# Reading a helical patch: how a nanobody's predicted fit changed, mutation by mutation

The target is a DUF2007 domain-containing protein from a Tissierellia bacterium, and the sequence used here may be only one domain of it. "DUF" marks a domain of unknown function.

Target sequence: MGDSTQYIMKEHYCPHCFAPYKEELCPTCGTRGNLSTPEDPIYYMEADYFLSPRIEDFLKETGIPYLKKGELGAGLTTRIGFSFEHDHYFIPLKAYKDFEEELKLFRQAVKTQE

The site lies on helical segments of the target. Phe58, Leu105, Phe106, Ala109 and Val110 give it a nonpolar core. Around them sit acidic residues, chiefly Asp57, Glu61, Asp98, Glu101 and Glu102, with Arg54 as a positive exception. A binder therefore meets greasy surface and negative charge side by side.

The binder is a nanobody, a single antibody domain that makes contact mainly through its loops, CDR1 to CDR3. Its residues are numbered sequentially along the chain, not by an antibody scheme.

Starting nanobody: QVQLVESGGGLVQAGGSLRLSCAASRRISRIYAIAWFRQAPGKEREFVAKIRRRGGSTTYGDSVKGRFTISRDKGKNTVYLQMDSLKPEDTAVYYCAATPLPFDVTGPENFLYWGQGTQVTVSS

Modelled complex:
Amino acid sequence: MGDSTQYIMKEHYCPHCFAPYKEELCPTCGTRGNLSTPEDPIYYMEADYFLSPRIEDFLKETGIPYLKKGELGAGLTTRIGFSFEHDHYFIPLKAYKDFEEELKLFRQAVKTQE
Amino acid sequence: QVQLVESGGGLVQAGGSLRLSCAASRRISRIYAIAWFRQAPGKEREFVAKIRRRGGSTTYGDSVKGRFTISRDKGKNTVYLQMDSLKPEDTAVYYCAATPLPFDVTGPENFLYWGQGTQVTVSS
Repeated sequence: MGDSTQYIMKEHYCPHCFAPYKEELCPTCGTRGNLSTPEDPIYYMEADYFLSPRIEDFLKETGIPYLKKGELGAGLTTRIGFSFEHDHYFIPLKAYKDFEEELKLFRQAVKTQE
Repeated sequence: QVQLVESGGGLVQAGGSLRLSCAASRRISRIYAIAWFRQAPGKEREFVAKIRRRGGSTTYGDSVKGRFTISRDKGKNTVYLQMDSLKPEDTAVYYCAATPLPFDVTGPENFLYWGQGTQVTVSS
């Protein structure tokens, strides 16, 4: 059945994985999420002290809205898996999709530079 | 999607000059830097020159330093490559490219948006 034409799948949001998905349950953690909204925070990447200014420069100059962990510390519920040694960046779902290619290129470029 | 259109290519005598233009349009706020690359037959794309959209800082490839100048108009949507003291070795298709990356990058894999290219031929 997979990718049949004219088939429209509703998209869900997992609040534990910070990711959209189309299955009934989140394929990563099994959570039954609600339908996604354009403002749902999508986990983008983590950054150490040296990378954080570069990712913020990229996001700000490109015009991509973001949230940084610690700026919303008390209000952001996350699983223990996030490291306090790094900053974590989240992007609203609408922007994540609109800037998908730019976001992928940045992540690849950082990985290449080690 | 960002669109880049090159113009100004052609045939020129060795020692001559030529000026290429690259007009950027659509979603230009995504552009951190604009660059020129060139590709001669049978060779890989070679970085020529780059200019940041903000601040206007420039970077040149070693083979063109002192002969080529990259610049932009005051609106920052059109970028120019002034090519002086042209040599037959400068014969190539010249491509305008742009990147959203705020890094000092010169590899073509780091450029997301590409023009279709303009031919430059330098005769002996």

In the starting model, the binder's Arg27 and Arg30 in CDR1 formed salt bridges with target Asp98, and Arg30 also reached Glu102. CDR3 covered the nonpolar core: Leu101 packed on Leu105, Phe106 and Ala109, while Phe103 packed on Arg54, Phe106, Ala109 and Val110. Nearby, Tyr113 hydrogen-bonded to Glu102.

Every structure and every binding outcome below was computed; nothing was measured in a laboratory. Each round altered the template, meaning the best design so far.

## 1. S29L and P102Y

Round 1 put S29L in CDR1 and P102Y in CDR3 of the starting design. Predicted binding was greatly reduced, and the template stayed as it was. Ser29 had made only light contact with target Glu61 and Thr62, whereas Pro102 had packed against Phe58 and Phe106. With both mutations in place, the model no longer settled on a reliable pose. Tyrosine is much bulkier than proline, so it may not have fitted beside the two phenylalanines, but the mutations were not tested apart.

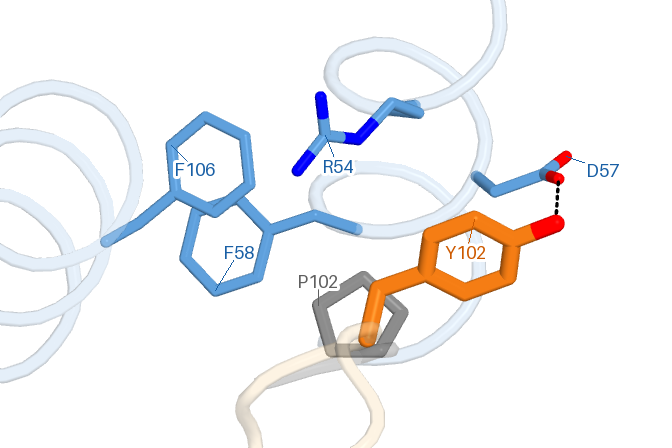
Close-up of P102Y, with the old side chain in gray, the new one in orange and target residues Arg54, Asp57, Phe58 and Phe106 in blue. Here and below, any dashes link polar atoms that lie close in one sampled model; the text counts only contacts that most of the models share.

## 2. R27K and S29T

Round 2 changed two CDR1 residues, R27K and S29T. The predicted effect was strongly negative, so neither was kept. Arg27 had formed a salt bridge with target Asp98, and Ser29 had lightly touched Glu61 and Thr62. The altered design gave no dependable pose to compare. Lysine carries the same positive charge as arginine, so a simple loss of charge cannot be the reason, and the contacts do not explain the result.

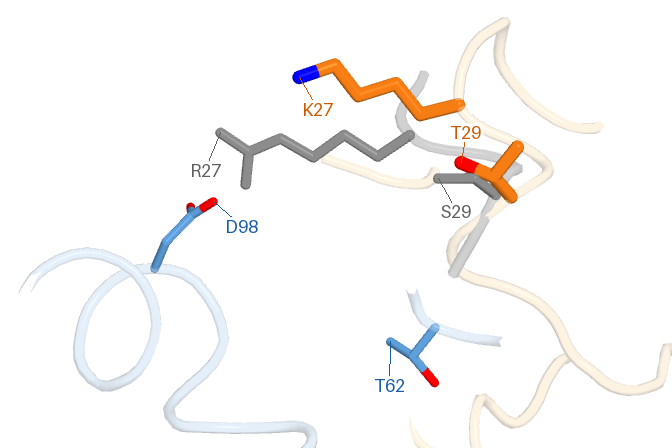
Close-up of R27K and S29T, laid onto the earlier design's pose, with target residues Thr62 and Asp98.

## 3. F103Q and L112F

Round 3 combined two CDR3 mutations, F103Q and L112F. It brought a large predicted loss, and the template was unchanged. Phe103 had packed across target Arg54, Phe106, Ala109 and Val110, and Leu112 had rested on Glu101 and Glu102. No trustworthy placement emerged for the new pair. Glutamine is polar and lacks an aromatic ring, so it was probably a poor substitute on this largely nonpolar surface. The share owed to L112F is unknown.

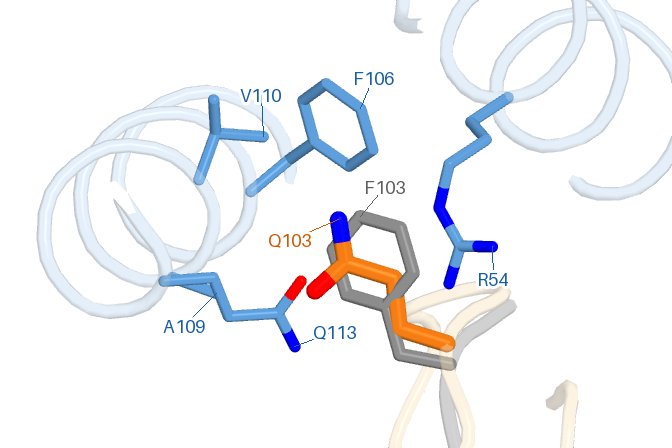
Close-up of F103Q, laid onto the earlier design's pose, with target residues Arg54, Phe106, Ala109, Val110 and Gln113.

## 4. R52E

Round 4 made one mutation, R52E in CDR2, reversing the charge there. Predicted binding fell sharply, and the arginine stayed. Arg52 had held no steady contact with the target, and the glutamate version had no pose firm enough to interpret. The contacts therefore leave this loss unexplained.

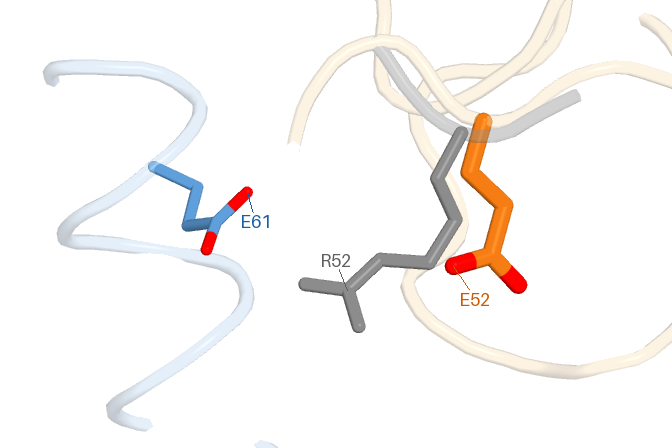
Close-up of R52E, with target residue Glu61.

## 5. S57T and N110Y

Round 5 paired S57T in CDR2 with N110Y in CDR3. Predicted binding was improved, and both mutations were carried forward into a new template. Residue 57 had no steady target contact either before or after. At position 110, asparagine had only grazed target Leu105 and Ala109, while tyrosine packed against Ala109. The larger aromatic side chain probably offered more surface to a nonpolar neighbor, although the round does not separate the two mutations.

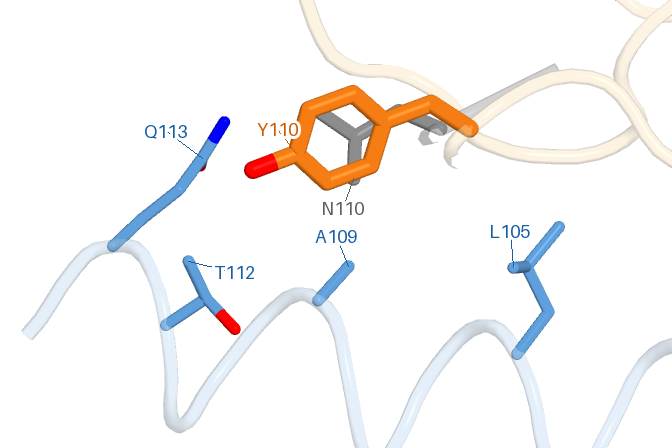
Close-up of N110Y, with target residues Leu105, Ala109, Thr112 and Gln113.

## 6. Y113W

Round 6 tested Y113W alone, in CDR3 of the new template. Its predicted effect was negative, so Tyr113 remained. The tyrosine had both packed on target Glu102 and hydrogen-bonded to it; the tryptophan kept the packing but not the hydrogen bond. The salt bridges from the binder's Arg27 and Arg30 to Asp98 also disappeared. Tryptophan is larger and has no hydroxyl group, which may be why it was a poorer partner for this acidic residue.

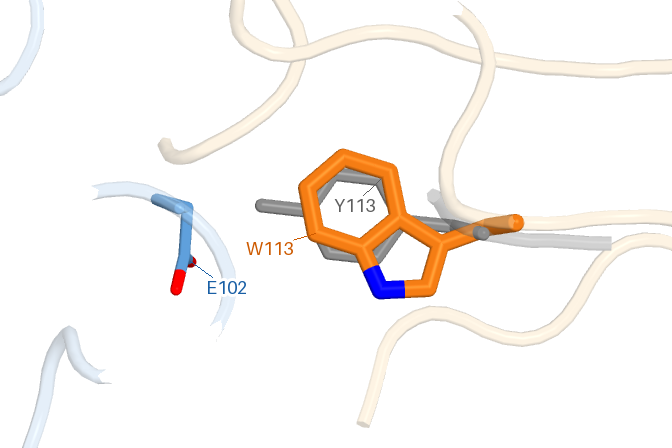
Close-up of Y113W, with target residue Glu102.

## 7. P100K, P102T and Y110F

Round 7 changed three CDR3 positions together: P100K, P102T and Y110F. The result was a large predicted loss, and none of them was adopted. Before the change, Pro100 packed on target Glu102 and Leu105, Pro102 on Phe58, and Tyr110 on Ala109. Afterward the model could not place the binder with confidence. A long, charged lysine may have suited the nonpolar side of residue 100's surroundings less well than compact proline, but the triple change cannot assign blame.

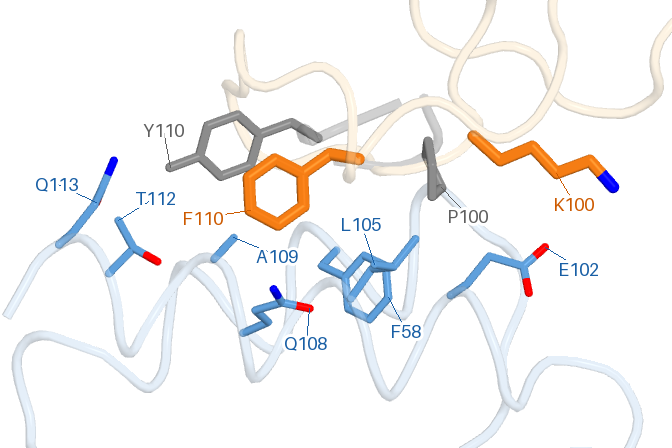
Close-up of P100K and Y110F, with target residues Phe58, Glu102, Leu105, Gln108, Ala109, Thr112 and Gln113.

## 8. S29H and L101F

Round 8 joined S29H in CDR1 to L101F in CDR3. Predicted binding was much reduced, and the template stood. Leu101 had packed on target Leu105, Phe106 and Ala109, near the middle of the nonpolar core, while Ser29 had touched Glu61 and Thr62 only lightly. The pair left the predicted pose uncertain. Phenylalanine is also nonpolar, so size is the likelier problem: its ring may have been too bulky there. S29H could have contributed as well.

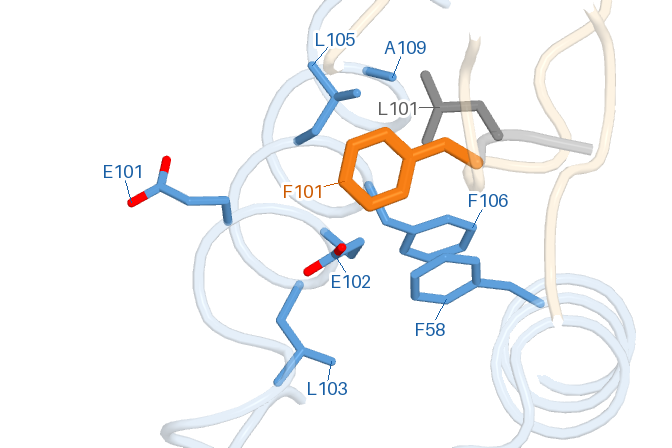
Close-up of L101F, laid onto the earlier design's pose, with target residues Phe58, Glu101, Glu102, Leu103, Leu105, Phe106 and Ala109.

## 9. R27Q, F103Y and Y110L

Round 9 tried R27Q, F103Y and Y110L together. This gave a predicted loss, and the template was retained. Gln27 had no steady contact in place of Arg27's salt bridge with target Asp98. Tyr103 gained a hydrogen bond to Arg54 but gave up Phe103's packing on Ala109 and Val110. Leu110 still packed on Ala109, while the binder's Tyr113 no longer packed on Glu102. Uncharged glutamine cannot form a salt bridge, which may account for part of the loss.

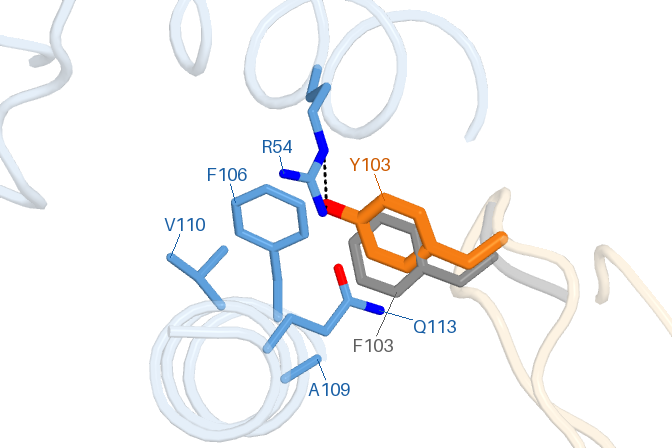
Close-up of F103Y, with target residues Arg54, Phe106, Ala109, Val110 and Gln113.

## 10. S29H, R30Y and L101W

Round 10 brought together S29H, R30Y and L101W. The predicted effect was strongly negative, and all three were dropped. Arg30 had been busy, with salt bridges to target Asp98 and Glu102, a side-chain hydrogen bond to the backbone of Asp98, and packing on Phe99. Leu101 had covered Leu105, Phe106 and Ala109. No pose of the triple mutant could be relied on. Tyrosine lacks arginine's positive charge, a plausible handicap beside two acidic residues, though the other mutations may also have mattered.

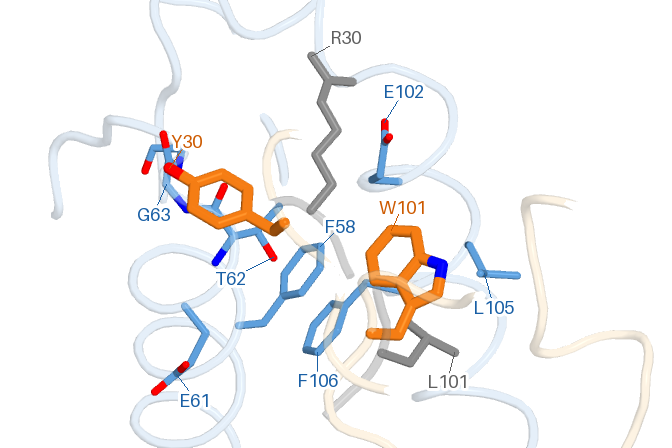
Close-up of R30Y and L101W, laid onto the earlier design's pose, with target residues Phe58, Glu61, Thr62, Gly63, Ile64, Glu102, Leu105 and Phe106.

## 11. L101M, F103S and L112H

Round 11 altered three CDR3 residues, with L101M, F103S and L112H. A large predicted loss followed, leaving the template intact. Leu101 and Phe103 had together covered much of the target's nonpolar core, and Leu112 had packed on Glu101 and Glu102. Once again the predicted pose was too uncertain to read. Serine is small and polar, so it probably could not replace the broad packing of Phe103, but its separate effect was not tested.

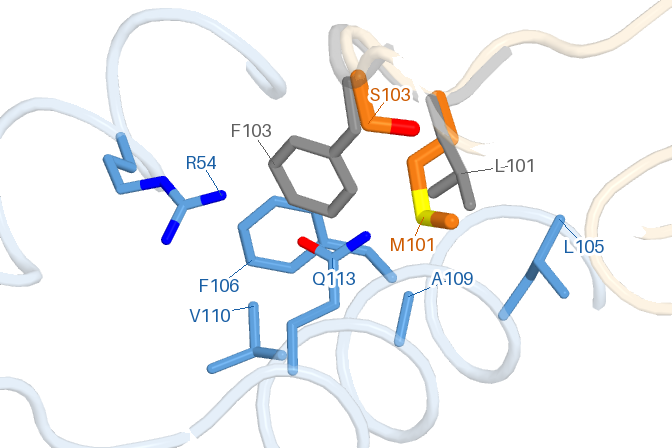
Close-up of L101M and F103S, laid onto the earlier design's pose, with target residues Arg54, Leu105, Phe106, Ala109, Val110 and Gln113.

## 12. G55S

Round 12 made the small CDR2 mutation G55S by itself. Predicted binding was essentially unchanged, and glycine was kept. Neither Gly55 nor Ser55 had a steady contact with the target. A small side chain added away from the interface would be expected to matter little, which fits the outcome in this template.

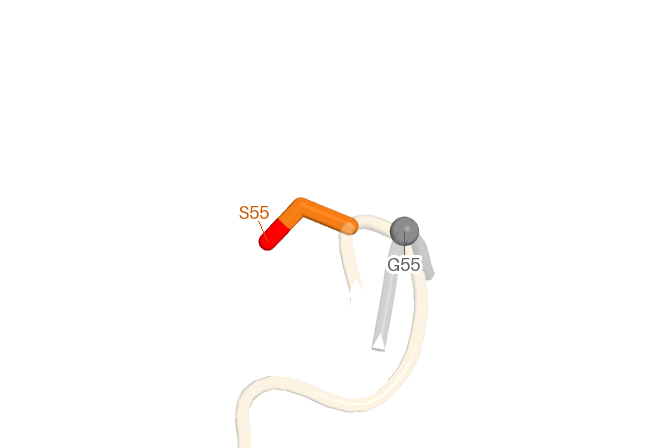
Close-up of G55S, where no target residue is close enough to be drawn.

## 13. I34V, R52E and P102N

Round 13 combined I34V in CDR1, R52E in CDR2 and P102N in CDR3. Predicted binding was improved, and all three entered the template. Residues 34 and 52 had no steady target contacts before or after. Asn102, by contrast, packed on target Arg54 and Phe58, hydrogen-bonded to Asp57, and exchanged hydrogen bonds with Arg54 through both its backbone and its side chain. Pro100 now reached Phe58, Phe103 reached Gln113, and the binder's own Arg54 formed a salt bridge with target Asp57.

There was a price: Arg27 and Arg30 lost their salt bridges with Asp98, and Arg30 its hydrogen bond to that residue's backbone. Asparagine's polar side chain can hydrogen-bond where proline's cannot, which may have helped outweigh this. Even so, the gain belongs to the trio.

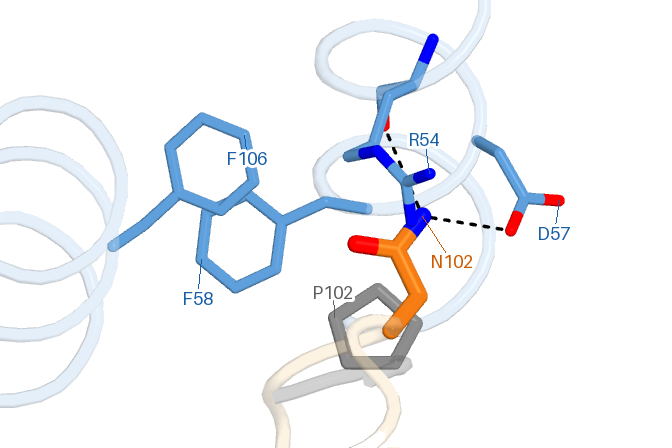
Close-up of P102N, with target residues Arg54, Asp57, Phe58 and Phe106.

## 14. L101F and F103L

Round 14 in effect exchanged two side chains, through L101F and F103L. Predicted binding dropped steeply, and the template was not changed. The binder was modelled in a different place on the target: Phe101 packed on Pro41, Tyr66, Leu67, Phe90, Ile91 and Pro92, and Leu103 on Pro41. Their former contacts around Phe106 and Ala109 were gone. Both residues remained nonpolar, so the arrangement of sizes, rather than greasiness alone, may matter here.

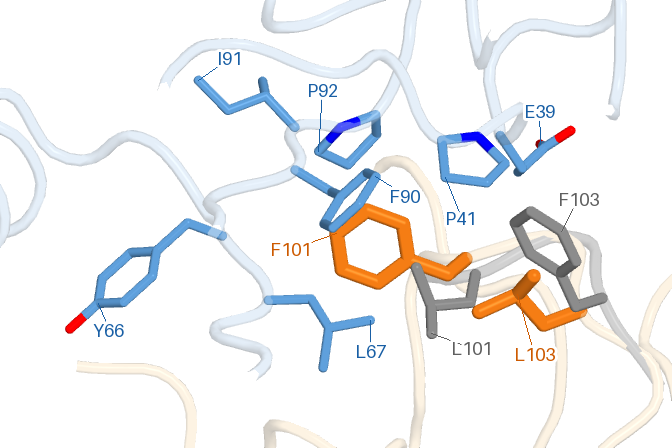
Close-up of L101F and F103L, with the old binder laid onto the new pose and target residues Glu39, Pro41, Tyr66, Leu67, Phe90, Ile91 and Pro92.

## 15. G55S

Round 15 returned to G55S, now on the template from round 13. This time there was a large predicted gain, and Ser55 was carried forward. It still had no steady target contact of its own. Elsewhere, the salt bridges from Arg27 and Arg30 to target Asp98 came back, as did Arg30's hydrogen bond to the Asp98 backbone. The binder's Arg54 lost its salt bridge with Asp57, and Asn102 its hydrogen bond to the same residue. The effect may have been indirect, through the restored charge pairing, but the contacts do not show how serine would cause it.

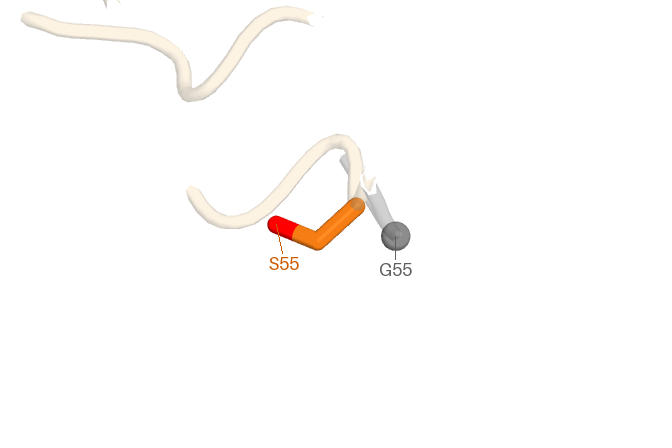
Close-up of G55S in the later template, where no target residue is close enough to be drawn.

## 16. Y113W

Round 16 repeated Y113W on the updated template. Predicted binding was greatly reduced, so tyrosine stayed. Trp113 again packed on target Glu102 without the hydrogen bond. Other contacts went too: Arg30's packing on Thr62, Leu101's on Ala109, and the hydrogen bond from Asn102's backbone to target Arg54. As before, the missing hydroxyl and the larger ring are the likeliest reasons.

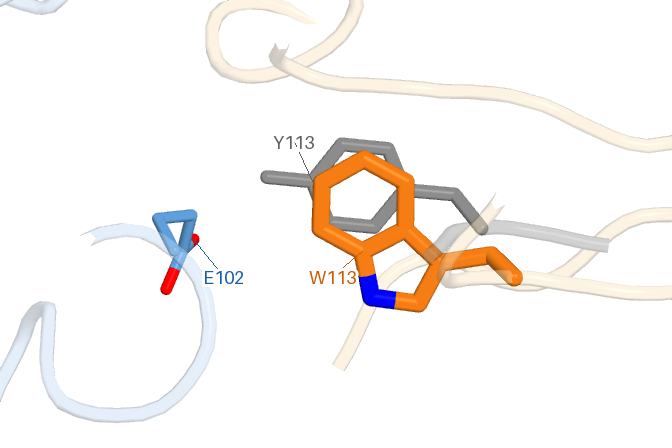
Close-up of Y113W in the later template, with target residue Glu102.

## The final design

The best design overall was the one from round 15, with a large predicted gain over the start. It carries I34V, R52E, G55S, S57T, P102N and N110Y.

Final nanobody: QVQLVESGGGLVQAGGSLRLSCAASRRISRIYAVAWFRQAPGKEREFVAKIERRSGTTTYGDSVKGRFTISRDKGKNTVYLQMDSLKPEDTAVYYCAATPLNFDVTGPEYFLYWGQGTQVTVSS

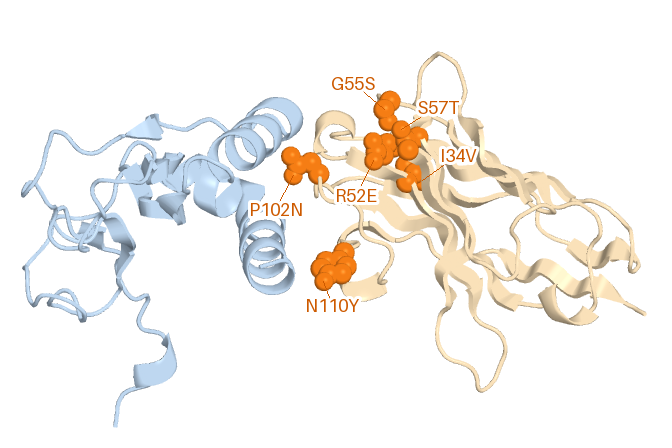
The whole final complex, with the target in pale blue, the binder in pale orange and the side chains that differ from the start shown as orange spheres.

## What this target wants from a binder

The predictions favor a nonpolar CDR3 center flanked by positive charge. Leu101 and Phe103 carry that center, over Leu105, Phe106, Ala109 and Val110. Larger rings or methionine at 101, and polar, smaller or hydroxylated side chains at 103, all came with predicted losses, but always alongside other mutations. Keeping this pair is the cautious choice.

Arginine is favored at 27 and 30, facing Asp98 and, for Arg30, Glu102. Lysine or glutamine at 27 and tyrosine at 30 appeared only in losing combinations. Charge alone may not be enough, and round 13 showed that a gain was possible even without the Asp98 salt bridges.

Tyr113 has the clearest support: tryptophan, tested alone in two templates, lost both times. An aromatic side chain that also hydrogen-bonds to Glu102 is preferred there. At 102, a compact polar asparagine near Arg54 and Phe58 looks promising, while tyrosine and threonine fared badly in combinations. Tyrosine at 110 arrived with a gain, and phenylalanine and leucine with losses, none of them isolated. Pro100 and Leu112 are best left alone until tested singly.

Finally, residues without target contacts still deserve attention. R52E was harmful alone but part of a later improvement, and G55S went from neutral to strongly favorable as the template changed. A mutation's predicted value here depends on the design around it, so a result from one template is worth checking again in the next.